Mutating a minibinder against a bacterial winged helix-turn-helix regulator

The surface that the binder covered was mostly helical. Helices near the target's N-terminus and a long helical stretch further along its chain presented leucines, phenylalanines and tryptophans, bordered by charged residues and followed by a proline-rich tail. The target was a bacterial winged helix-turn-helix transcriptional regulator, and the binder was a helical miniprotein of 93 residues. All structures and binding outcomes here were predicted by computation, and none was measured.

Target sequence: MSAAAATFAALGEPSRLRIVELLRTGPRAVGDIADALGLRQPQVSKHLRVLGEAGLVRVRPQARRRVYSLEQDAFDDLASWLDSFQRVWETRLDALGALLESGAADLPTDLPTDLPTDLPPSPPAQPGATSPTQET

Starting binder sequence: GLEERRERMRERMLGSFEKALRVFEQYFRRSGDAEEAAAVIIRLMPALGPIYLAARLVFDSEDDFYRALMDRARSPALRYFADAFFRSLREAR

Co-folded model of the target and the binder:
Amino acid sequence: MSAAAATFAALGEPSRLRIVELLRTGPRAVGDIADALGLRQPQVSKHLRVLGEAGLVRVRPQARRRVYSLEQDAFDDLASWLDSFQRVWETRLDALGALLESGAADLPTDLPTDLPTDLPPSPPAQPGATSPTQET
Amino acid sequence: GLEERRERMRERMLGSFEKALRVFEQYFRRSGDAEEAAAVIIRLMPALGPIYLAARLVFDSEDDFYRALMDRARSPALRYFADAFFRSLREAR
Repeated sequence: MSAAAATFAALGEPSRLRIVELLRTGPRAVGDIADALGLRQPQVSKHLRVLGEAGLVRVRPQARRRVYSLEQDAFDDLASWLDSFQRVWETRLDALGALLESGAADLPTDLPTDLPTDLPPSPPAQPGATSPTQET
Repeated sequence: GLEERRERMRERMLGSFEKALRVFEQYFRRSGDAEEAAAVIIRLMPALGPIYLAARLVFDSEDDFYRALMDRARSPALRYFADAFFRSLREAR
């Protein structure tokens, strides 16, 4: 699994995403993380192990506590991965824009959907959009 | 450092969003239907979940991300799209 795919898999769990968001503001011990998120320390420790295995956090002993912080280099892998999705979207947007400029009589509802084979695997929870259908 | 990395990612995301706004506006001018136009543009995204997670990491807060999107939407139709886009990303997590 690529580093970016491992990072995304680790962040797909809501509690782990909240842990990473909290650590953006500075290093924290397990107890402080647990208190801030309303989780038990053993569960936080398990999440931190997964995040550590994905390269997102590092641990440093401080007295009799373990202090966790974010790994900066993990963000380079995320940036590359994000760019790959942005490039696909922009290519599709450019194609649609070109069709619209050509004056084609029908508005296109079929989309170019082929993905480059080198994209990282995505957890494709394409949600049902919450539309205000009750209001129409 | 980390802040420089976040700034580059933020600018990259916002640049793609600005392109989406321009193409949305082209579609809307022809269709007259903001809901249809927004659905079409949003369907072009290869993955919503990864983009939302990235936004959560590079913006200071979810409200900061929403505000950045809305600041670029200068008309009621563009604001409709920006709001629909934000909600779609949030729901993909």

Each candidate added one or more binder mutations to the current lead, initially the starting design, and was compared with it.

The first candidate carried Pro50→Ala in the binder's third helix, where proline rested against the target's Phe8, Trp81 and Phe85. Predicted affinity was about the same, and the candidate was not kept. Alanine still reached the first two rings, suggesting that a small nonpolar side chain was enough.

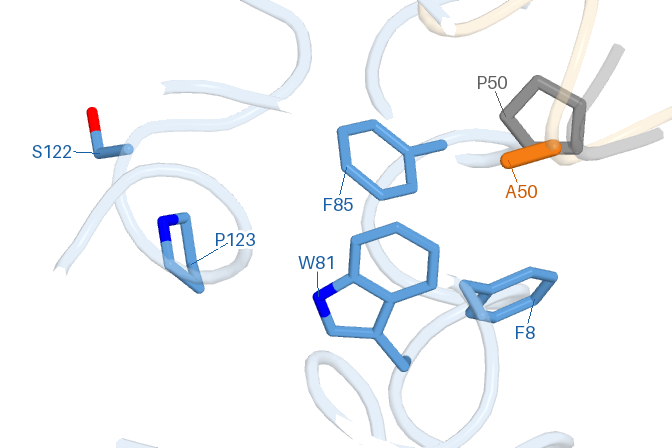
Pro50→Ala beside target Phe8, Trp81 and Phe85, with the old side chain in gray, the new one in orange and target residues in blue. Throughout, dashed lines are the polar contacts of just the one model drawn; only those that persist from model to model count as bonds in the text.

Leu57→Tyr, in the same helix, replaced a leucine that touched target Phe75. The predicted effect was neutral, so leucine stayed. Tyrosine lay against target Leu11 and Leu17 instead, apparently trading one hydrophobic contact for others of similar worth.

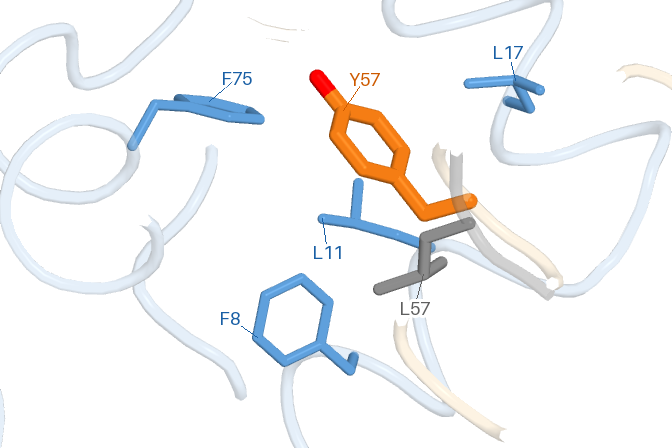
Leu57→Tyr near target Leu11, Leu17 and Phe75, with the old binder overlaid on the new pose.

Arg12→His altered a first-helix residue that formed salt bridges with target Asp83 and Glu90 and leaned on Gln86. This candidate was predicted to bind about as well as the current lead and was set aside. The binder shifted, and histidine hydrogen-bonded to Asp83 while still touching Gln86. That polar link may have stood in for the salt bridges.

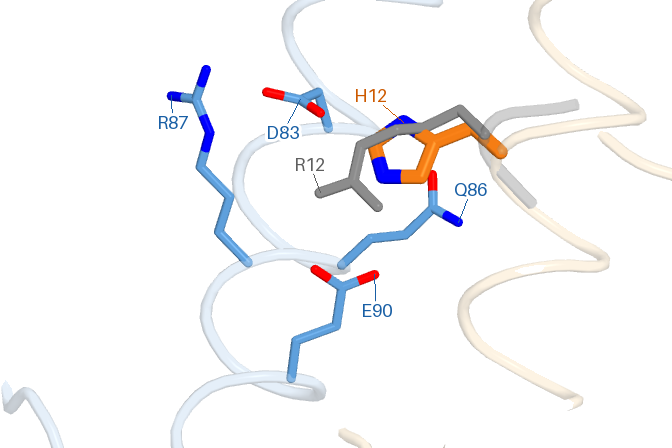
Arg12→His with target Asp83, Gln86 and Glu90.

Arg12→Trp placed a larger ring where the same arginine paired with the two acids. Predicted affinity decreased, and arginine was retained. Tryptophan touched target Ala79 and made a backbone hydrogen bond to Gln86, but engaged neither acid. Taken with histidine, this suggested that the position needed a polar partner for target Asp83.

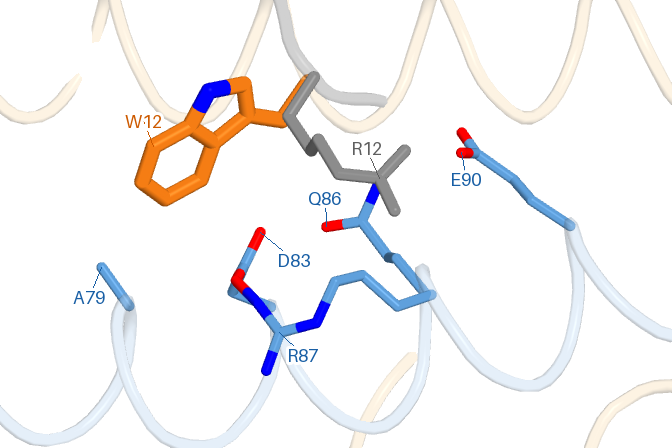
Arg12→Trp with target Ala79, Asp83, Gln86 and Glu90.

Ser88→Ile changed a fifth-helix serine that only grazed target Pro127. Predicted binding was essentially unchanged, and the current lead stood. Isoleucine found no consistent partner, so its added hydrophobic surface probably had nothing on the target to cover.

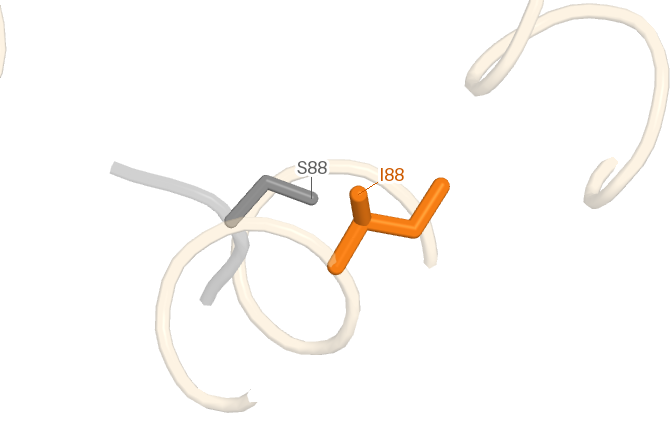
Ser88→Ile, with no target residue near enough to be drawn.

Leu53→Phe enlarged a third-helix side chain that lay against target Phe8, Leu11 and Leu17. The result was neither a better nor a poorer predicted binder, and leucine remained. The binder moved on the target, and phenylalanine touched only Phe8. Contact between the two rings may have offset the loss of the leucine contacts.

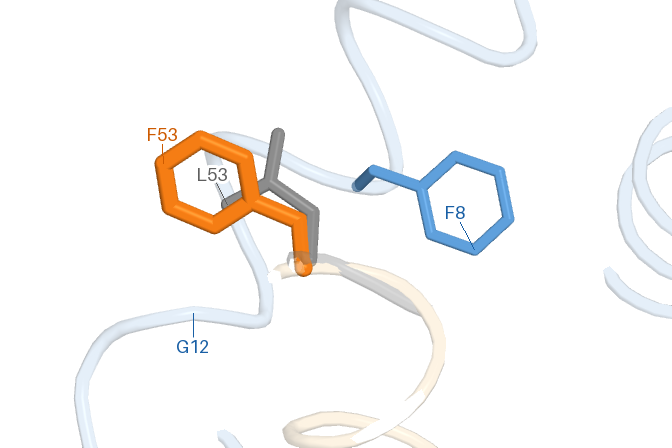
Leu53→Phe near target Phe8 and Gly12, with the old binder overlaid on the new pose.

The next candidate combined Arg30→Leu, Pro50→Ser and Ser88→Thr. Arg30, in the first helix, hydrogen-bonded to the backbone of target Ala104 and touched Leu107. Pro50 sat among the target's aromatic rings, and Ser88 was peripheral. The predicted effect was strongly negative, and the set was discarded. No reliable bound arrangement emerged, so there were no new contacts to interpret. A polar serine among aromatic rings or the lost arginine hydrogen bond could have contributed, but neither was tested alone.

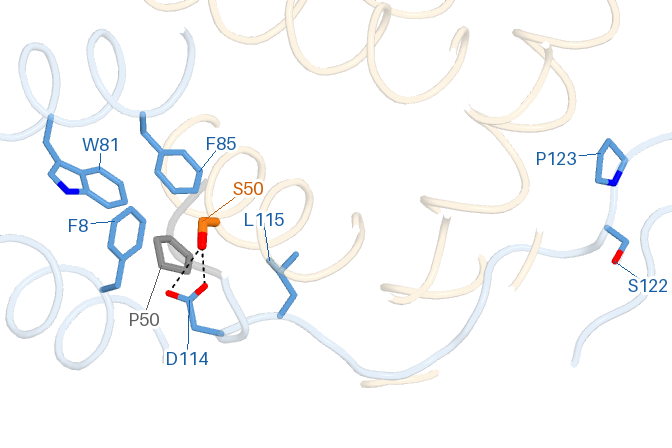
Pro50→Ser beside target Phe8, Trp81 and Phe85.

Ala47→Asn lay in the loop between the binder's second and third helices, where alanine touched target Phe85. Predicted affinity increased, and this candidate became the current lead. Asparagine kept the same partner, but its neighbours changed. The backbone hydrogen bond to target Trp89 passed from binder Ile41 to Pro46, and binder Ile51 now met that tryptophan while Ala20 left it. The benefit may therefore have come from how the loop settled around Trp89.

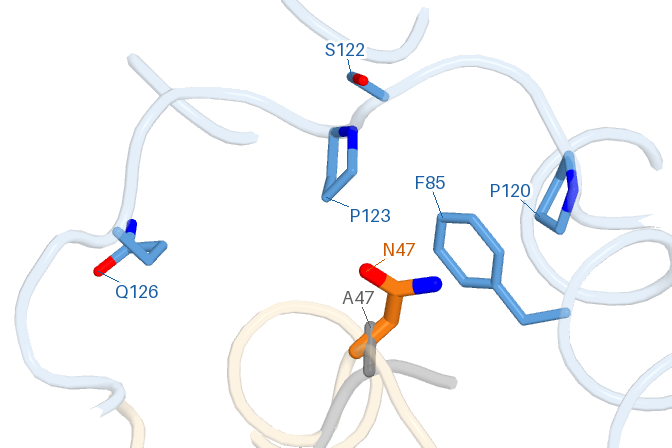
Ala47→Asn with target Phe85, Pro120, Ser122 and Pro123.

Arg5→Tyr replaced a first-helix arginine that hydrogen-bonded to target Gln72 and formed a salt bridge with Asp76. The candidate was predicted to bind worse and was dropped. Tyrosine offered Asp76 a hydrogen bond, but the link to Gln72 disappeared. A neutral hydroxyl was probably a weak substitute for a positive charge beside this acid.

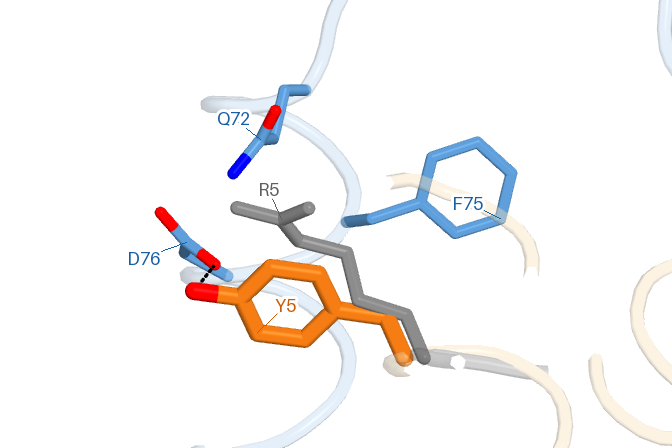
Arg5→Tyr with target Gln72, Phe75 and Asp76.

Met9→Leu, Leu48→Arg and Pro50→Ala came together. Met9, in the first helix, touched target Leu78 and Ala79. In the third helix, Leu48 leaned on target Trp89, and Pro50 still faced target Phe8, Trp81 and Phe85. The predicted effect was positive, and all three mutations joined Asn47 in the current lead. Leu9 added target Phe75 to methionine's partners, Arg48 had no lasting contact, and Ala50 kept target Phe8 and Trp81. Nearby, binder Leu2 reached target Leu70, and binder Arg12 gained target Leu82 and a hydrogen bond to the backbone of Ala79. A closer fit of the first helix was a plausible reason. Pro50→Ala alone had been neutral in the starting design, but no single mutation could be credited.

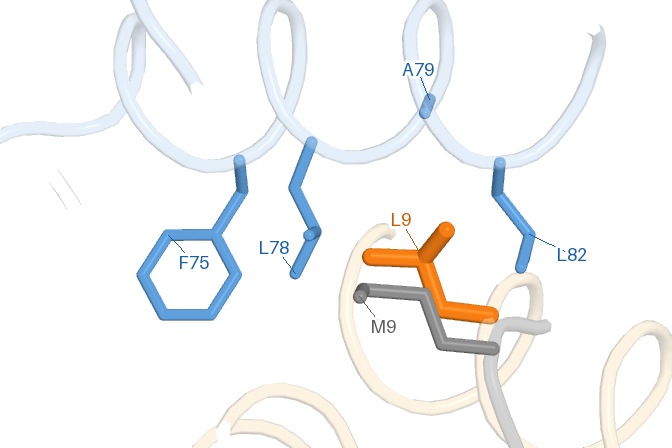
Met9→Leu with target Phe75, Leu78, Ala79 and Leu82.

Another combination comprised Met13→Ile, Gln26→Arg and Asn47→Asp. Along the first helix, Met13 touched target Leu82 and Gln26 touched target Leu100, while Asn47 now rested on target Trp81. Predicted affinity held level, so none was adopted. Isoleucine preserved the Leu82 contact, arginine formed a salt bridge with target Glu101, and aspartate only brushed target Phe85. The new charge pair may have been worth little, or losses elsewhere may have cancelled it.

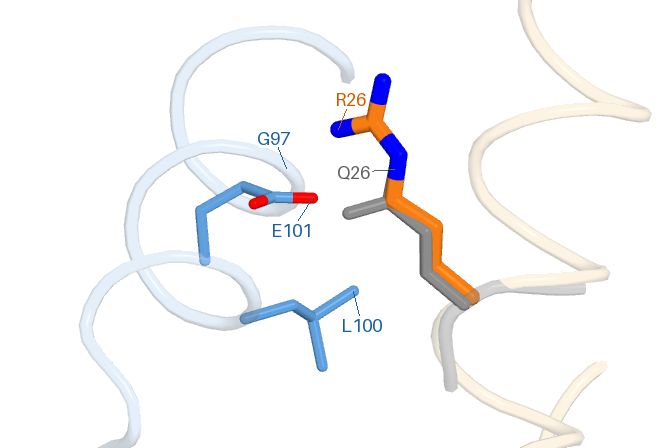
Gln26→Arg with target Gly97, Leu100 and Glu101.

Ala54→Leu lengthened a third-helix residue that, in the current lead, touched target Leu78. This was a better predicted binder, and the mutation was carried forward. Leucine spanned target Leu78 and Leu82, although binder Leu9 gave up its own contact with Leu78. The larger side chain probably filled hydrophobic space that alanine's methyl group had left open.

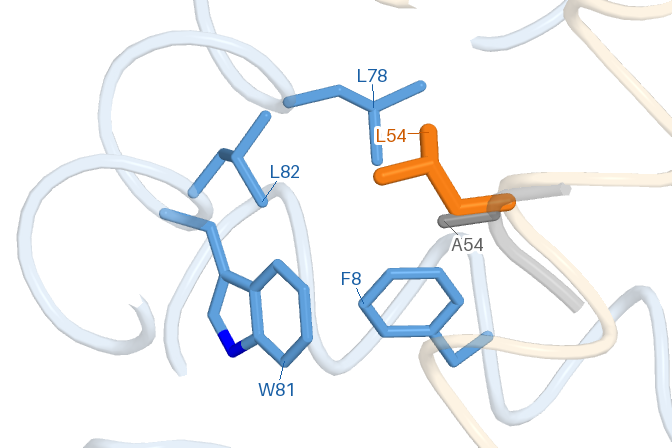
Ala54→Leu with target Phe8, Leu78, Trp81 and Leu82.

Phe85→Asp changed the binder's own Phe85, a fifth-helix residue lying against target Trp89. Predicted affinity fell, and phenylalanine was kept. Aspartate made no stable contact with the target, and binder Met13, Ala20 and Met45 also lost hydrophobic contacts. A short, charged side chain was presumably unable to cover the tryptophan or support the surrounding packing.

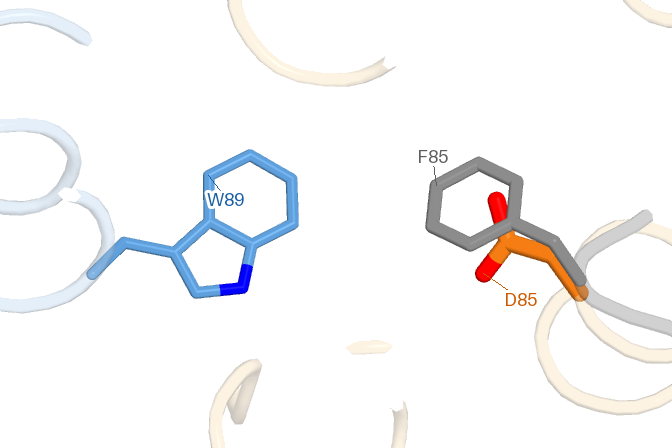
Binder Phe85→Asp beside target Trp89.

Val40→Ile added a carbon to a second-helix valine that skimmed target Leu96, Pro108 and Thr109. It made no real difference to predicted binding and was not retained. Isoleucine settled against Thr109, but a small contact with the target's tail seemed to count for little.

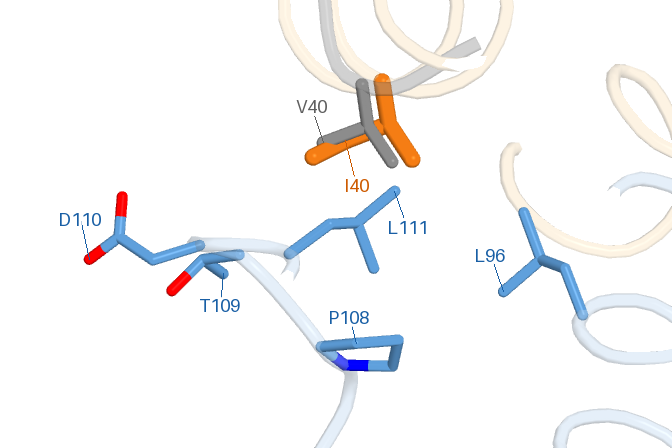
Val40→Ile with target Leu96, Pro108 and Thr109.

Leu9→Tyr, Val40→Met and Leu44→Ser were tried as a group. Leu9 touched target Ala79, and Val40 lay loosely by the tail. Leu44, in the second helix, nestled among target Arg92, Leu93, Leu96 and Leu111, with a backbone hydrogen bond to Arg92. The candidate was predicted to bind far worse and was rejected. The binder shifted, with Tyr9 hydrogen-bonding to target Asp76 and Met40 reaching target Leu96, Thr109 and Asp110. Ser44 hydrogen-bonded to target Trp89 but no longer covered Leu93 or Leu96. Exposing those leucines or crowding position 9 could have outweighed the new hydrogen bonds, though the effects could not be separated.

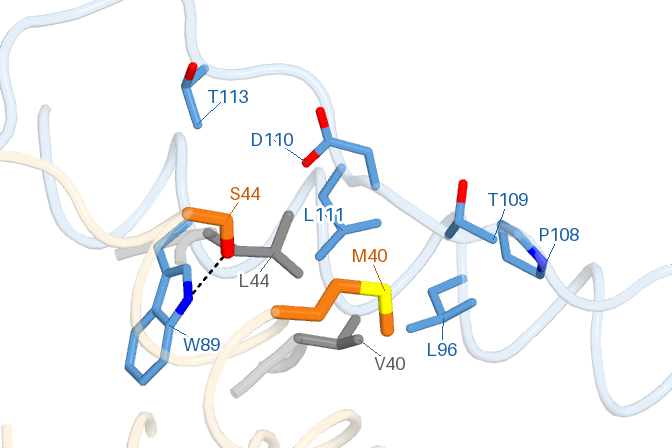
Leu44→Ser and Val40→Met with target Trp89, Leu96, Thr109, Asp110 and Leu111.

Gln26→Leu put a nonpolar side chain where glutamine met target Leu100. The predicted effect was negligible, and glutamine stayed. Leucine touched both Leu100 and Glu101. Together with the earlier arginine, this suggested a tolerant position at the edge of the interface.

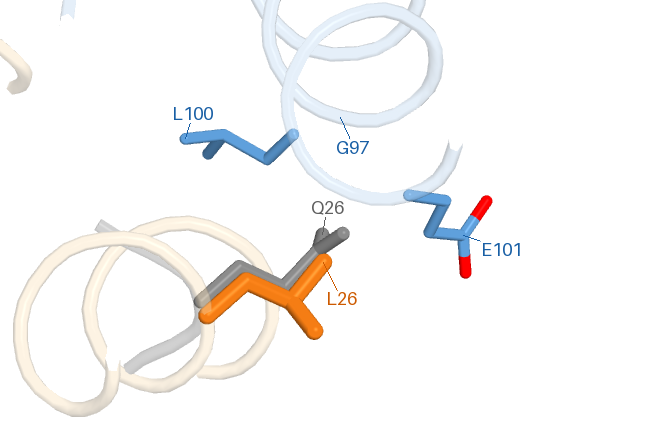
Gln26→Leu with target Gly97, Leu100 and Glu101.

Arg30→Ile, Glu36→Gln and Leu44→Lys formed another candidate. Arg30 held the backbone of target Ala104 and touched Leu107, second-helix Glu36 grazed target Thr109, and Leu44 sat among the target's leucines beside Arg92. Predicted affinity was roughly unchanged, leaving the current lead in place. In a shifted arrangement, Ile30 lay on target Leu100 and Leu107, Gln36 on target Thr109, and Lys44 on target Arg92 and Leu96, while other contacts formed along the tail. Lysine's long carbon chain may have replaced part of leucine's packing in a way that serine could not. The hydrogen bond from Arg30 appeared dispensable, at least in this combination.

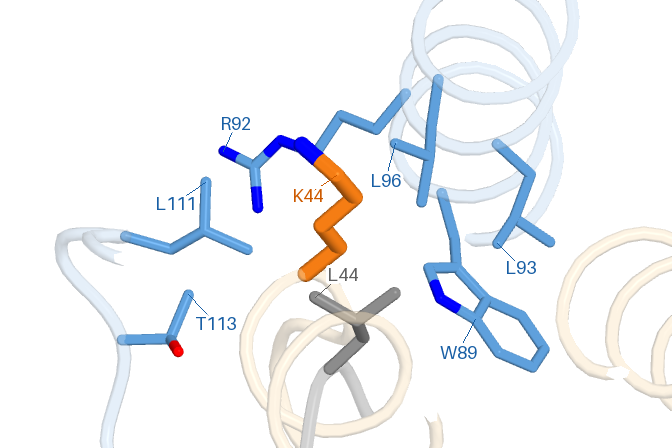
Leu44→Lys with target Arg92, Leu93, Leu96 and Leu111.

The best design overall was the one completed by Ala54→Leu, which also carried Met9→Leu, Ala47→Asn, Leu48→Arg and Pro50→Ala. It was a far better predicted binder than the starting design, and its interface was modelled with confidence.

Final binder sequence: GLEERRERLRERMLGSFEKALRVFEQYFRRSGDAEEAAAVIIRLMPNRGAIYLLARLVFDSEDDFYRALMDRARSPALRYFADAFFRSLREAR

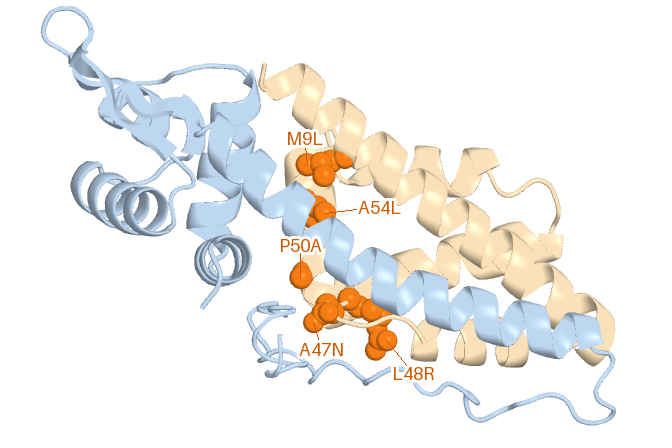
The whole final complex, with the target in pale blue, the binder in pale orange and side chains that differ from the start as orange spheres.

The predictions favored a binder that covered the target's hydrophobic helical face and paired with the acids beside it. In the centre, that meant leucine at binder position 54 against target Leu78 and Leu82, phenylalanine at binder position 85 against target Trp89, and a small nonpolar residue at position 50 by target Phe8 and Trp81. Asparagine suited loop position 47, while Leu9 and Arg48 were supported only as part of a group. Position 44 appeared to prefer a side chain long enough to reach target Leu96. Along the border, the predictions favored arginine at position 5 for target Asp76, and arginine or histidine at position 12 for target Asp83. They disfavored tyrosine at 5, tryptophan at 12, aspartate at 85, and the combinations that put serine at 44 or 50. Aromatic rings at 53 or 57, and extra hydrophobic bulk at the peripheral positions 26, 40 and 88, brought no predicted gain.